# Exploring antibody substitutions against an acyl-CoA thioesterase

The target is an acyl-CoA thioesterase from Alphaproteobacteria: MNNVVHYKLFDTAINSWLIEAGLLDPLNGSVIGLVVETGCRYHAEAAFPDRITAGIAVERLGGSSVTYEIGLYRNDAQTAFADGRFVHVYVDKASRRPVALPGPWREKLAEICQ

The starting antibody Fv, numbered sequentially along each chain: VH: QVQLQQSGAELVKPGASVKLSCKASGYTFTDHEIYWVKQRPGQGLEWIGEIHPFVGGTNFNEKFKSKATLTVDKSSSTAYMQLSSLTSEDSAVYYCTREGKYTYWGQGTLVTVSA VL: DIQMTQSPASLSVSVGETVTITCRASENVGKLLAWYQQKQGKSPQLLVYAASKLADGVPSRFSGSGSGTQYSLKINSLQSEDFGSYYCQHLYKLPFTFGGGTKLEIK

Computed backbone of the complex, before any changes:
């Protein structure tokens, strides 16, 4: 599995969690996450037909930014075969100006802070 | 080790402007907001506003929106706050901070507004 | 803006006593609350984040608690180095306002 595939999995995990938590204003909102920084570490390989799951945590909450940590797990493994770190700045889709994270967003994200 | 090194004390006249600096080191400058805090002698702490160095966008406490201007220089990992139209109410120590798992504070810059 | 009402404004206590400082928010802050200690002439230092988690290097005699609009910092068995000012700050939504402070004086 190459870096492009891992990056897509990390991005999907973050967005899926935000949608399930109700934090992205249901798919039609004007706020998007702008990627500031990414990093990934690979500990082992994954291959077809492995099933991949993701675990997500928040390392940091800023006024308009969040640092996520994501682990990728194959099958029933308890140890991540890859982990990633993503810094998102949340901006208005049209203007690209930073949007202050609302209190309910920050509260929900704090539930998965380490 | 995260460090925020602020510029030296300022003595300025009413009506003037002053630009304070905050040089960051020990972390990736564009990953974290920098925010500024005011402390007048014998007074508490007031949150002024923040800037995200990656996009340069700001958010302010409404009280300071017309008083403070926040900028960054990514190449030197330095944040700036300019205070305009200074009055004696602006005499204070100003801190820059970087939020994260732990909040880090600069050493503060004393601004004295005197005729 | 969320107002943070901190009490008491000052407190005079003896070494070895237990102190509780309270912070009330004008609306829910979701445990997004920090406590700082500021010694005279120094920058504030983080003691507690997320209402109850101790920052690294902070002695275990400090503890934070609370939820919703009511939060407390407790200092057990006060030491002489604990005098100074204490501030709460919410981190729920901008602006991240502070409490008015508590000056802790050792008798």
């Amino acid at each position: 599995m190459n870096n492009v595939v891992h990056y897509k999995l990390f991005d999907t995990a973050i967005n899926s969690w935000l949608i399930e938590a109700g934090l992205l204003d249901p798919l039609n909102g004007s706020v998007i996450g702008l990627v500031v920084e990414t990093g990934c570490r690979y500990h082992a390989e994954a291959a077809f037909p492995d099933r991949i799951t993701a675990g997500i945590a928040v390392e940091r909450l800023g006024g308009s930014s969040v640092t996520y940590e994501i682990g990728l797990y194959r099958n029933d493994a308890q140890t991540a075969f890859a982990d990633g770190r993503f810094v998102h700045v949340y901006v208005d889709k049209a203007s690209r100006r930073p949007v202050a994270l609302p209190g309910p967003w920050r509260e929900k994200l704090a539930e998965i802070c380490q | 080790q995260v460090q925020l090194q602020q510029s030296g004390a300022e003595l300025v006249k009413p009506g003037a402007s002053v630009k304070l600096s905050c040089k960051a080191s020990g972390y990736t400058f564009t990953d974290h907001e920098i925010y500024w805090v005011k402390q007048r002698p014998g007074q508490g702490l007031e949150w002024i506003g923040e800037i995200h160095p990656f996009v340069g966008g700001t958010n302010f406490n409404e009280k300071f929106k017309s008083k403070a201007t926040l900028t960054v220089d990514k190449s030197s990992s330095t944040a700036y706050m300019q205070l305009s139209s200074l009055t004696s109410e602006d005499s204070a120590v100003y801190y820059c901070t970087r939020e994260g798992k732990y909040t880090y504070w600069g050493q503060g810059t004393l601004v004295t507004v005197s005729a | 803006d969320i107002q943070m009402t901190q009490s008491p404004a000052s407190l005079s206590v003896s070494v070895g006593e237990t102190v509780t400082i309270t912070c009330r928010a004008s609306e829910n802050v979701g445990k997004l609350l920090a406590w700082y200690q500021q010694k005279q002439g120094k920058s504030p230092q983080l003691l507690v984040y997320a209402a109850s988690k101790l920052a690294d290097g902070v002695p275990s005699r400090f503890s934070g608690s609370g939820s919703g609009t009511q939060y407390s910092l407790k200092i057990n068995s006060l030491q002489s180095e604990d005098f100074g000012s204490y501030y709460c700050q919410h981190l729920y939504k901008l602006p991240f306002t502070f409490g008015g402070g508590t000056k802790l004086e050792i008798k």

All structures and binding effects here are computed predictions rather than laboratory measurements.

## Step 1: Light-chain F96L

What's the likely effect of F96L?

Prediction: A large loss in binding. Light-chain Phe96 rests against the target's Gly63 and Arg106, and with leucine the complex cannot be modelled reliably. The flat ring probably fits between glycine and arginine in a way the smaller, branched side chain cannot. Phe96 stays.

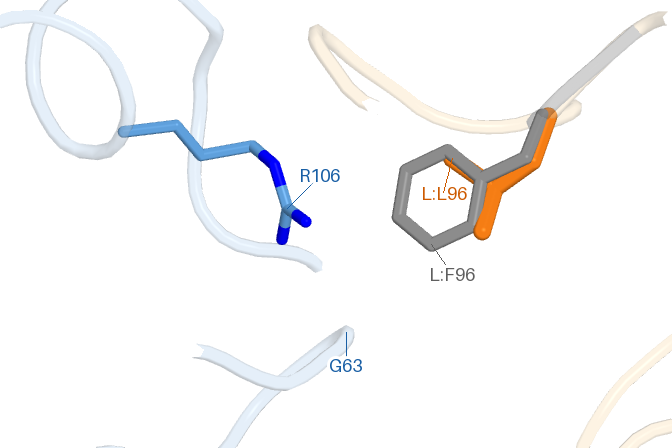
Light-chain F96L beside target Gly63 and Arg106, with the old side chain gray, the new one orange and target residues blue. These views use one predicted model apiece and draw its polar contacts as dashes; only those that persist from model to model count as bonds in the text.

## Step 2: Heavy-chain T58A

Is T58A bad news for binding?

Prediction: No, it's good news. Heavy-chain Thr58 has no consistent target contact, whereas Ala58 hydrogen-bonds through its backbone to the target's Arg97. The smaller side chain may help indirectly, letting the backbone settle into position. This becomes the running best.

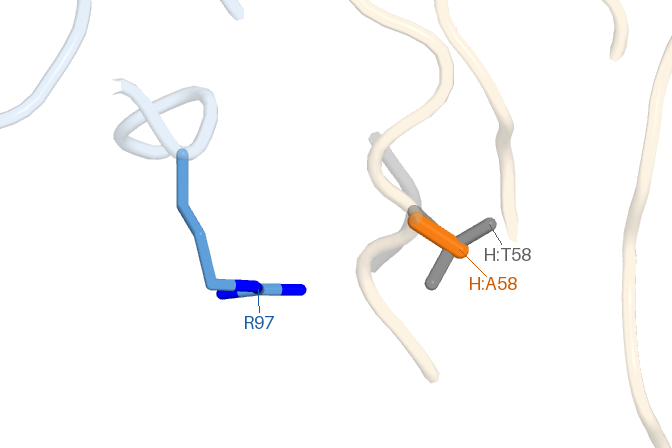
Heavy-chain T58A with target Arg97.

## Step 3: Heavy-chain H52L; light-chain V29I and L91T

Do these substitutions disrupt association with the target?

Prediction: No, they promote it. Heavy-chain His52 touches the target's Val36 and Val89; Leu52 meets Ser64, Val89 and Pro98, a largely nonpolar patch that should suit leucine. Heavy-chain Glu50 and Asn59 gain hydrogen bonds to target Ser64, while heavy-chain Glu33 loses its own, along with its salt bridge to target Arg60.

Light-chain position 29 still has no regular contact, and Thr91 keeps the backbone bond to target Arg106. Credit cannot be divided, and all three carry forward.

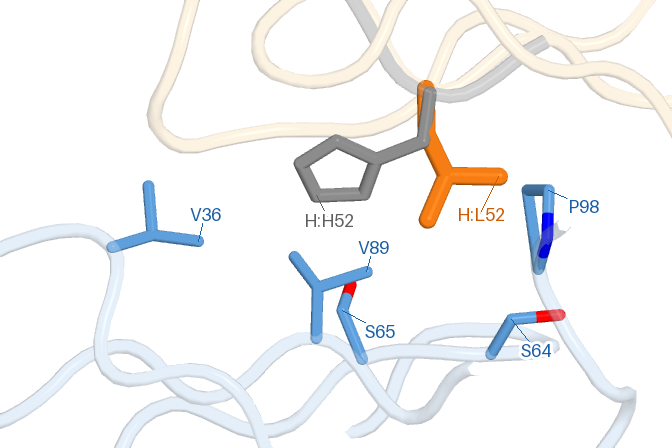
Heavy-chain H52L among target Val36, Ser64, Ser65, Val89 and Pro98.

## Step 4: Heavy-chain E33T, E99Q and K101R; light-chain Y92I

Consider this set. Does it raise, lower or preserve binding?

Prediction: It lowers binding sharply, leaving no dependable model of the complex. In the running best, heavy-chain Glu33 hydrogen-bonds to the target's backbone from Gly63 to Ser65, Glu99 pairs with target Arg60, and Lys101 is peripheral. Light-chain Tyr92 lies against target Gly103 and Glu107. Losing the carboxylates or the ring could be responsible. The set is dropped.

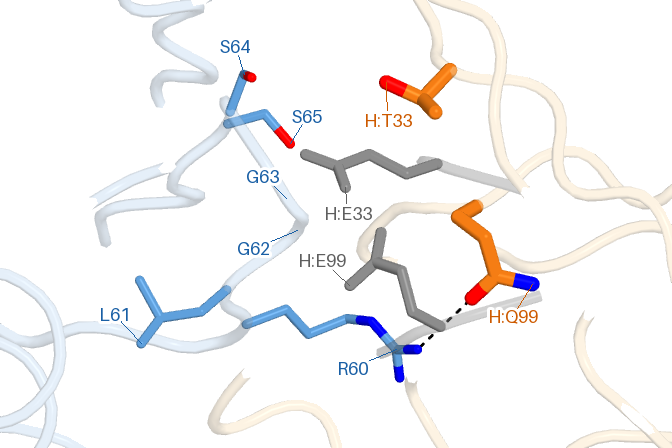
Heavy-chain E33T and E99Q beside the target stretch from Arg60 to Ser65.

## Step 5: Heavy-chain E33S and F54R; light-chain G30Q

Does this variant bind less well than the running best?

Prediction: Yes, far less well, with no trustworthy placement on the target. Serine may be too short to replace heavy-chain Glu33's hydrogen bonds, and arginine puts a charge where heavy-chain Phe54 covers the target's nonpolar Val36. Light-chain Gly30 only grazes target Glu107. No single cause is isolated, and nothing is kept.

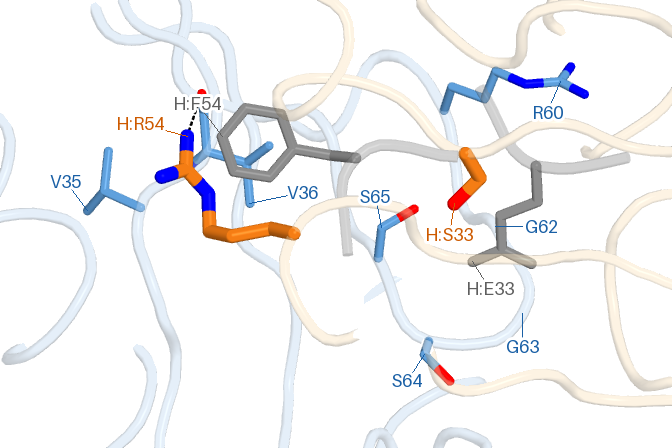
Heavy-chain E33S and F54R with target Val35, Val36, Arg60 and Gly62 through Ser65.

## Step 6: Light-chain G30A, L32A and F96L

What does this trio do to binding?

Prediction: It weakens binding greatly, and the binder's position becomes uncertain. Light-chain Leu32 and Phe96 both lean on the target's Arg106, and both shrink here. F96L alone was similarly damaging, so we learn little about either alanine. The running best stands.

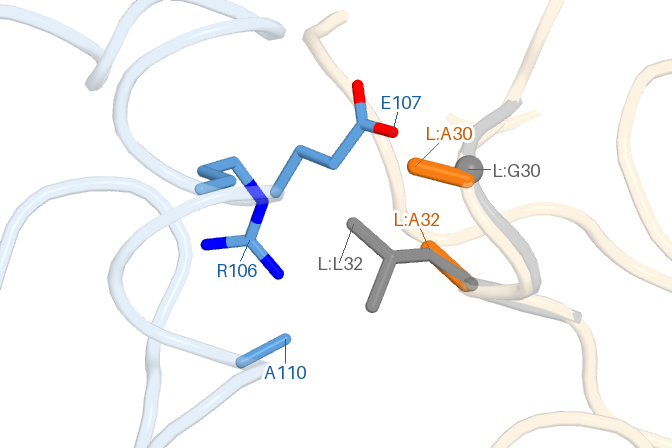
Light-chain L32A and G30A, laid onto the earlier design's pose, near target Arg106, Glu107 and Ala110.

## Step 7: Heavy-chain D31Y and G100D; light-chain Y92R

What's the likely effect of these three?

Prediction: A loss in binding. Heavy-chain Asp31 sits near the target's like-charged Glu37 but pairs with Arg85. Tyr31 gives up both charge interactions and adds packing on target Val36 and Val87. Heavy-chain position 100 still only brushes target Arg60.

Light-chain Arg92 gains a salt bridge to target Glu107 and a hydrogen bond to Gly103, but loses Tyr92's backbone bond to Arg106. That trade may be costly, though the contacts give no clear explanation. The variant is set aside.

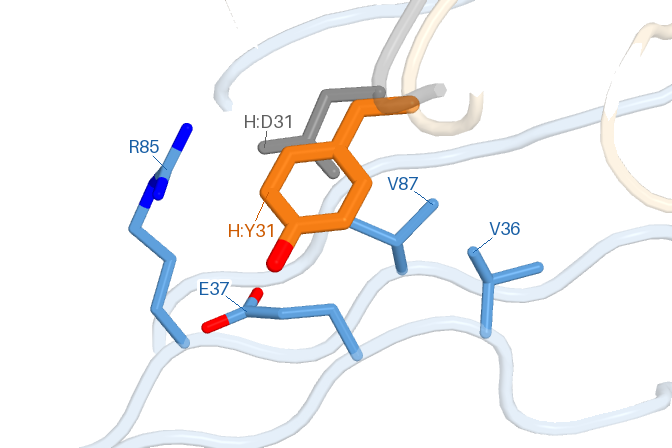
Heavy-chain D31Y with target Val36, Glu37, Arg85 and Val87.

## Step 8: Heavy-chain T30I, Y35F and F54R; light-chain Y92D

Is this combination bad news for binding?

Prediction: Yes, very bad news, and no credible complex emerges. Heavy-chain Thr30 is marginal, but Y35F removes the hydroxyl that bonds to the target's Gly63 backbone, and F54R again puts charge by target Val36. Light-chain Y92D swaps a packing ring for an acid near target Glu107. Any of these could contribute, and none is retained.

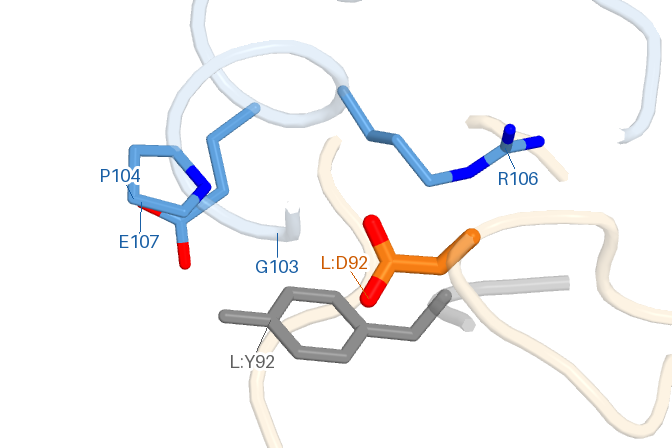
Light-chain Y92D with target Gly103, Pro104, Arg106 and Glu107.

## Step 9: Heavy-chain D31S, I34M, L52H and E99I

Do these substitutions disrupt association?

Prediction: Yes, they do. Heavy-chain Ser31 hydrogen-bonds to the target's Glu37, while position 34 has no steady contact before or after. Ile99 loses Glu99's salt bridge to target Arg60, and His52 keeps only Val89 of leucine's target partners.

Heavy-chain Glu50 and Asn59 also release target Ser64, as heavy-chain Glu33 regains Ser64 and Arg60. This reversal of step 3's pattern suggests that Leu52 supports the arrangement. The running best is unchanged.

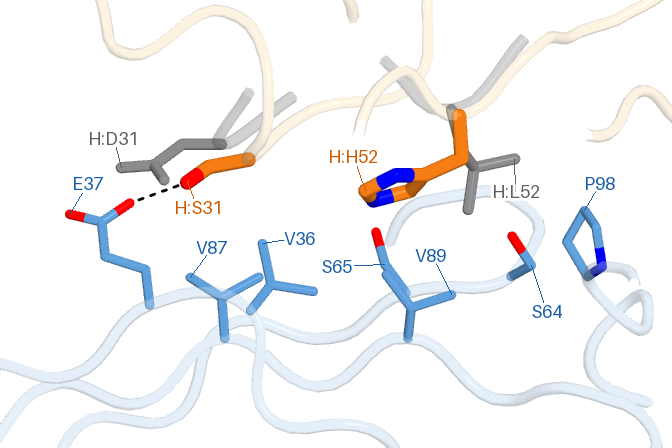
Heavy-chain D31S and L52H with target Val36, Glu37, Ser64, Val87, Val89 and Pro98.

## Step 10: Heavy-chain H32Y, E99M and Y102K

Consider this trio. Does it raise, lower or preserve binding?

Prediction: It roughly preserves binding. Heavy-chain Tyr32 keeps histidine's packing on the target's Arg60 and adds a hydrogen bond to Arg85. Met99 loses the salt bridge to Arg60, but heavy-chain Glu33 forms one, perhaps compensating. Neither residue at heavy-chain position 102 engages the target consistently. The trio is not adopted.

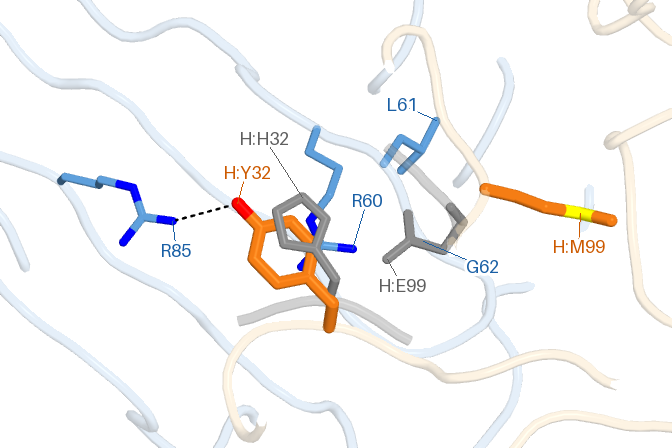
Heavy-chain H32Y and E99M with target Arg60, Leu61, Gly62 and Arg85.

## Step 11: Heavy-chain N59M

Does the N59M variant bind less well than the running best?

Prediction: Yes, less well. Heavy-chain Met59 gains packing along the target's Pro98, Val99 and Ala100 but loses asparagine's hydrogen bond to Ser64. Heavy-chain Glu50 lets go of that serine too. Although heavy-chain Glu33 picks it up, the earlier polar network seems worth more than the added nonpolar contact. Asn59 stays.

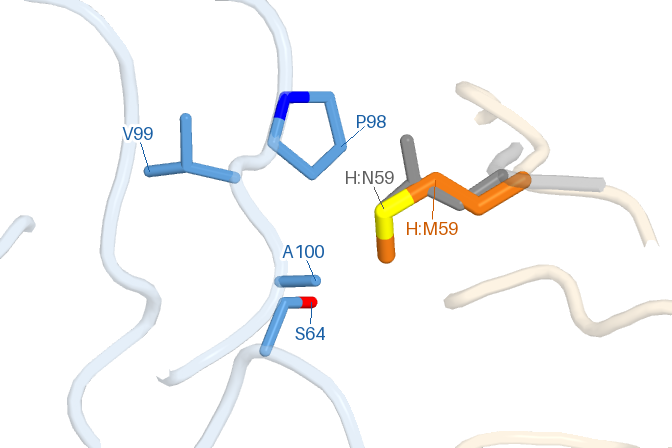
Heavy-chain N59M with target Ser64, Pro98, Val99 and Ala100.

## Step 12: Heavy-chain T28R, D31S and Y102K; light-chain K93E

What does this set do to binding?

Prediction: It strengthens binding. Where heavy-chain Thr28 had no lasting contact, Arg28 forms a salt bridge with the target's Glu37 and a hydrogen bond to the Val36 backbone. Heavy-chain Ser31 gives up aspartate's pairing with target Arg85 but replaces the repulsion at Glu37 with a hydrogen bond. Heavy-chain Glu33 also recovers target Arg60.

Heavy-chain Lys102 makes no regular contact, and light-chain position 93 stays marginal. Better charge matching at Glu37 is a plausible explanation, though no substitution is isolated. All four join the running best.

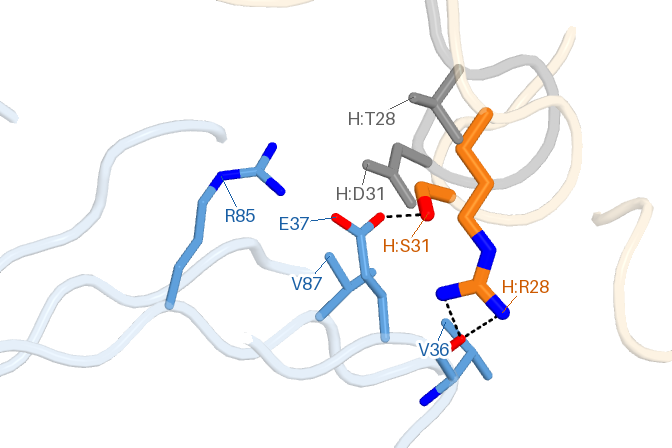
Heavy-chain D31S and T28R with target Val36, Glu37, Arg85 and Val87.

## Step 13: Heavy-chain F54V; light-chain T91L and F96Y

What's the likely effect of this combination?

Prediction: A large loss in binding. Heavy-chain Val54 still touches the target's Val36, and light-chain Leu91 keeps the backbone bond to target Arg106. Light-chain Tyr96, however, only skims target Gly63 and Arg106, perhaps because its hydroxyl spoils the fit. Heavy-chain Arg28 and Ser31 also lose their hydrogen bonds to target Val36 and Glu37. The cause may be shared, and the set is dropped.

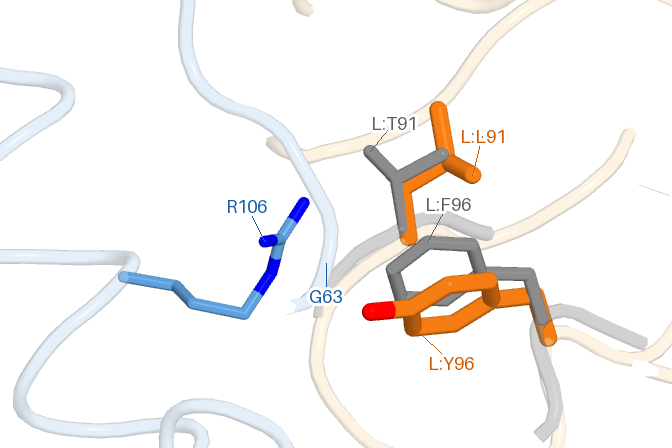
Light-chain F96Y and T91L with target Gly63 and Arg106.

## Step 14: Heavy-chain H32Y

Is H32Y on its own bad news for binding?

Prediction: No, neither good nor bad. Heavy-chain His32 and Tyr32 both lie against the target's Arg60, and step 10's bond to Arg85 does not reappear. Either ring seems adequate, and His32 stays.

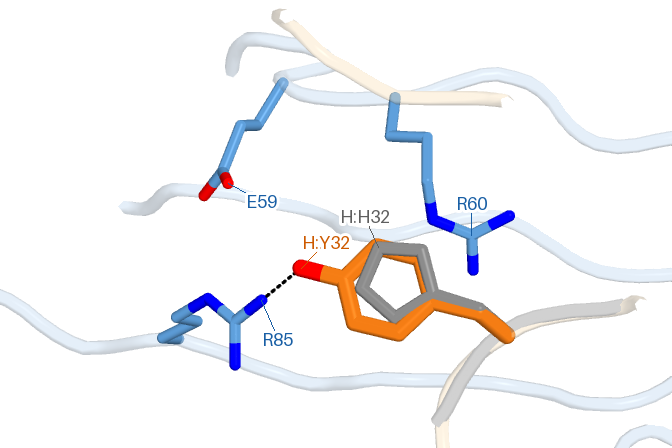
Heavy-chain H32Y with target Glu59, Arg60 and Arg85.

## Step 15: Heavy-chain A58D and G100Y; light-chain L32Q

Do these substitutions disrupt association?

Prediction: Yes, they do. Heavy-chain Asp58 adds a salt bridge to its backbone bond with the target's Arg97, and Tyr100 packs against target Arg60, which glycine hardly reached. But polar light-chain Gln32 loses leucine's packing on target Arg106, and heavy-chain Lys101 leaves target Glu59. These losses may outweigh the gains, and none of the three is kept.

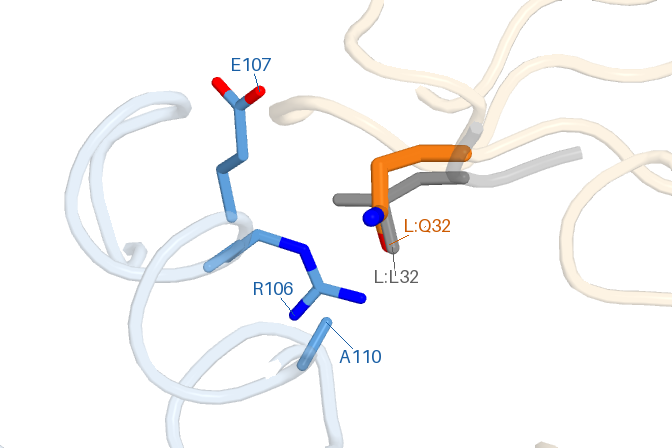
Light-chain L32Q with target Arg106, Glu107 and Ala110.

## The final design

The overall best comes from step 12 and is predicted to bind far better than the start, with a confidently modelled interface. It carries heavy-chain T28R, D31S, H52L, T58A and Y102K, plus light-chain V29I, L91T and K93E.

Its sequence: VH: QVQLQQSGAELVKPGASVKLSCKASGYRFTSHEIYWVKQRPGQGLEWIGEILPFVGGANFNEKFKSKATLTVDKSSSTAYMQLSSLTSEDSAVYYCTREGKKTYWGQGTLVTVSA VL: DIQMTQSPASLSVSVGETVTITCRASENIGKLLAWYQQKQGKSPQLLVYAASKLADGVPSRFSGSGSGTQYSLKINSLQSEDFGSYYCQHTYELPFTFGGGTKLEIK

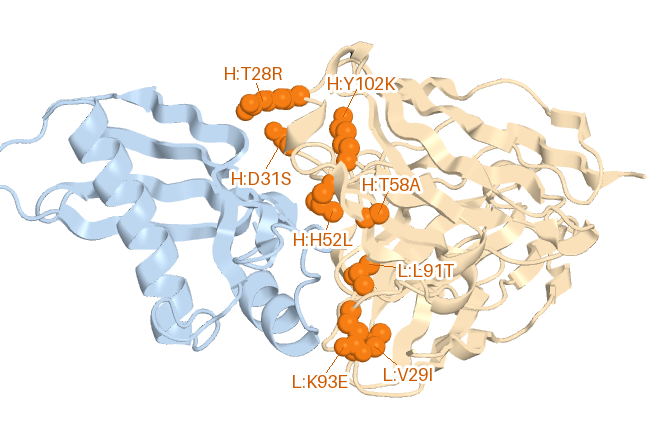
The final complex, with the target pale blue, the binder pale orange and side chains that differ from the start as orange spheres.

## What this target wants from a binder

The predictions favor polar partners for the target's Arg60 to Ser65 stretch: a carboxylate at heavy-chain position 33, supported by Tyr35, Glu50 and Asn59. Heavy-chain Glu99 appears more negotiable, and position 32 accepts histidine or tyrosine. Near target Glu37, they favor positive charge and a small hydrogen-bond donor, supplied by heavy-chain Arg28 and Ser31.

The target's Val36, Val89 and Pro98 appear to suit nonpolar heavy-chain Phe54, Leu52 and Val55, while a small residue at heavy-chain position 58 accompanies a backbone bond to target Arg97. Around target Arg106, the predictions favor light-chain Leu32, Tyr92 and Phe96.

The clearest things to avoid are light-chain F96L and heavy-chain N59M, each predicted to weaken binding alone. Shortening heavy-chain Glu33, putting charge at heavy-chain position 54, or replacing light-chain Leu32 or Tyr92 also looks risky, though these changes appear only in combinations.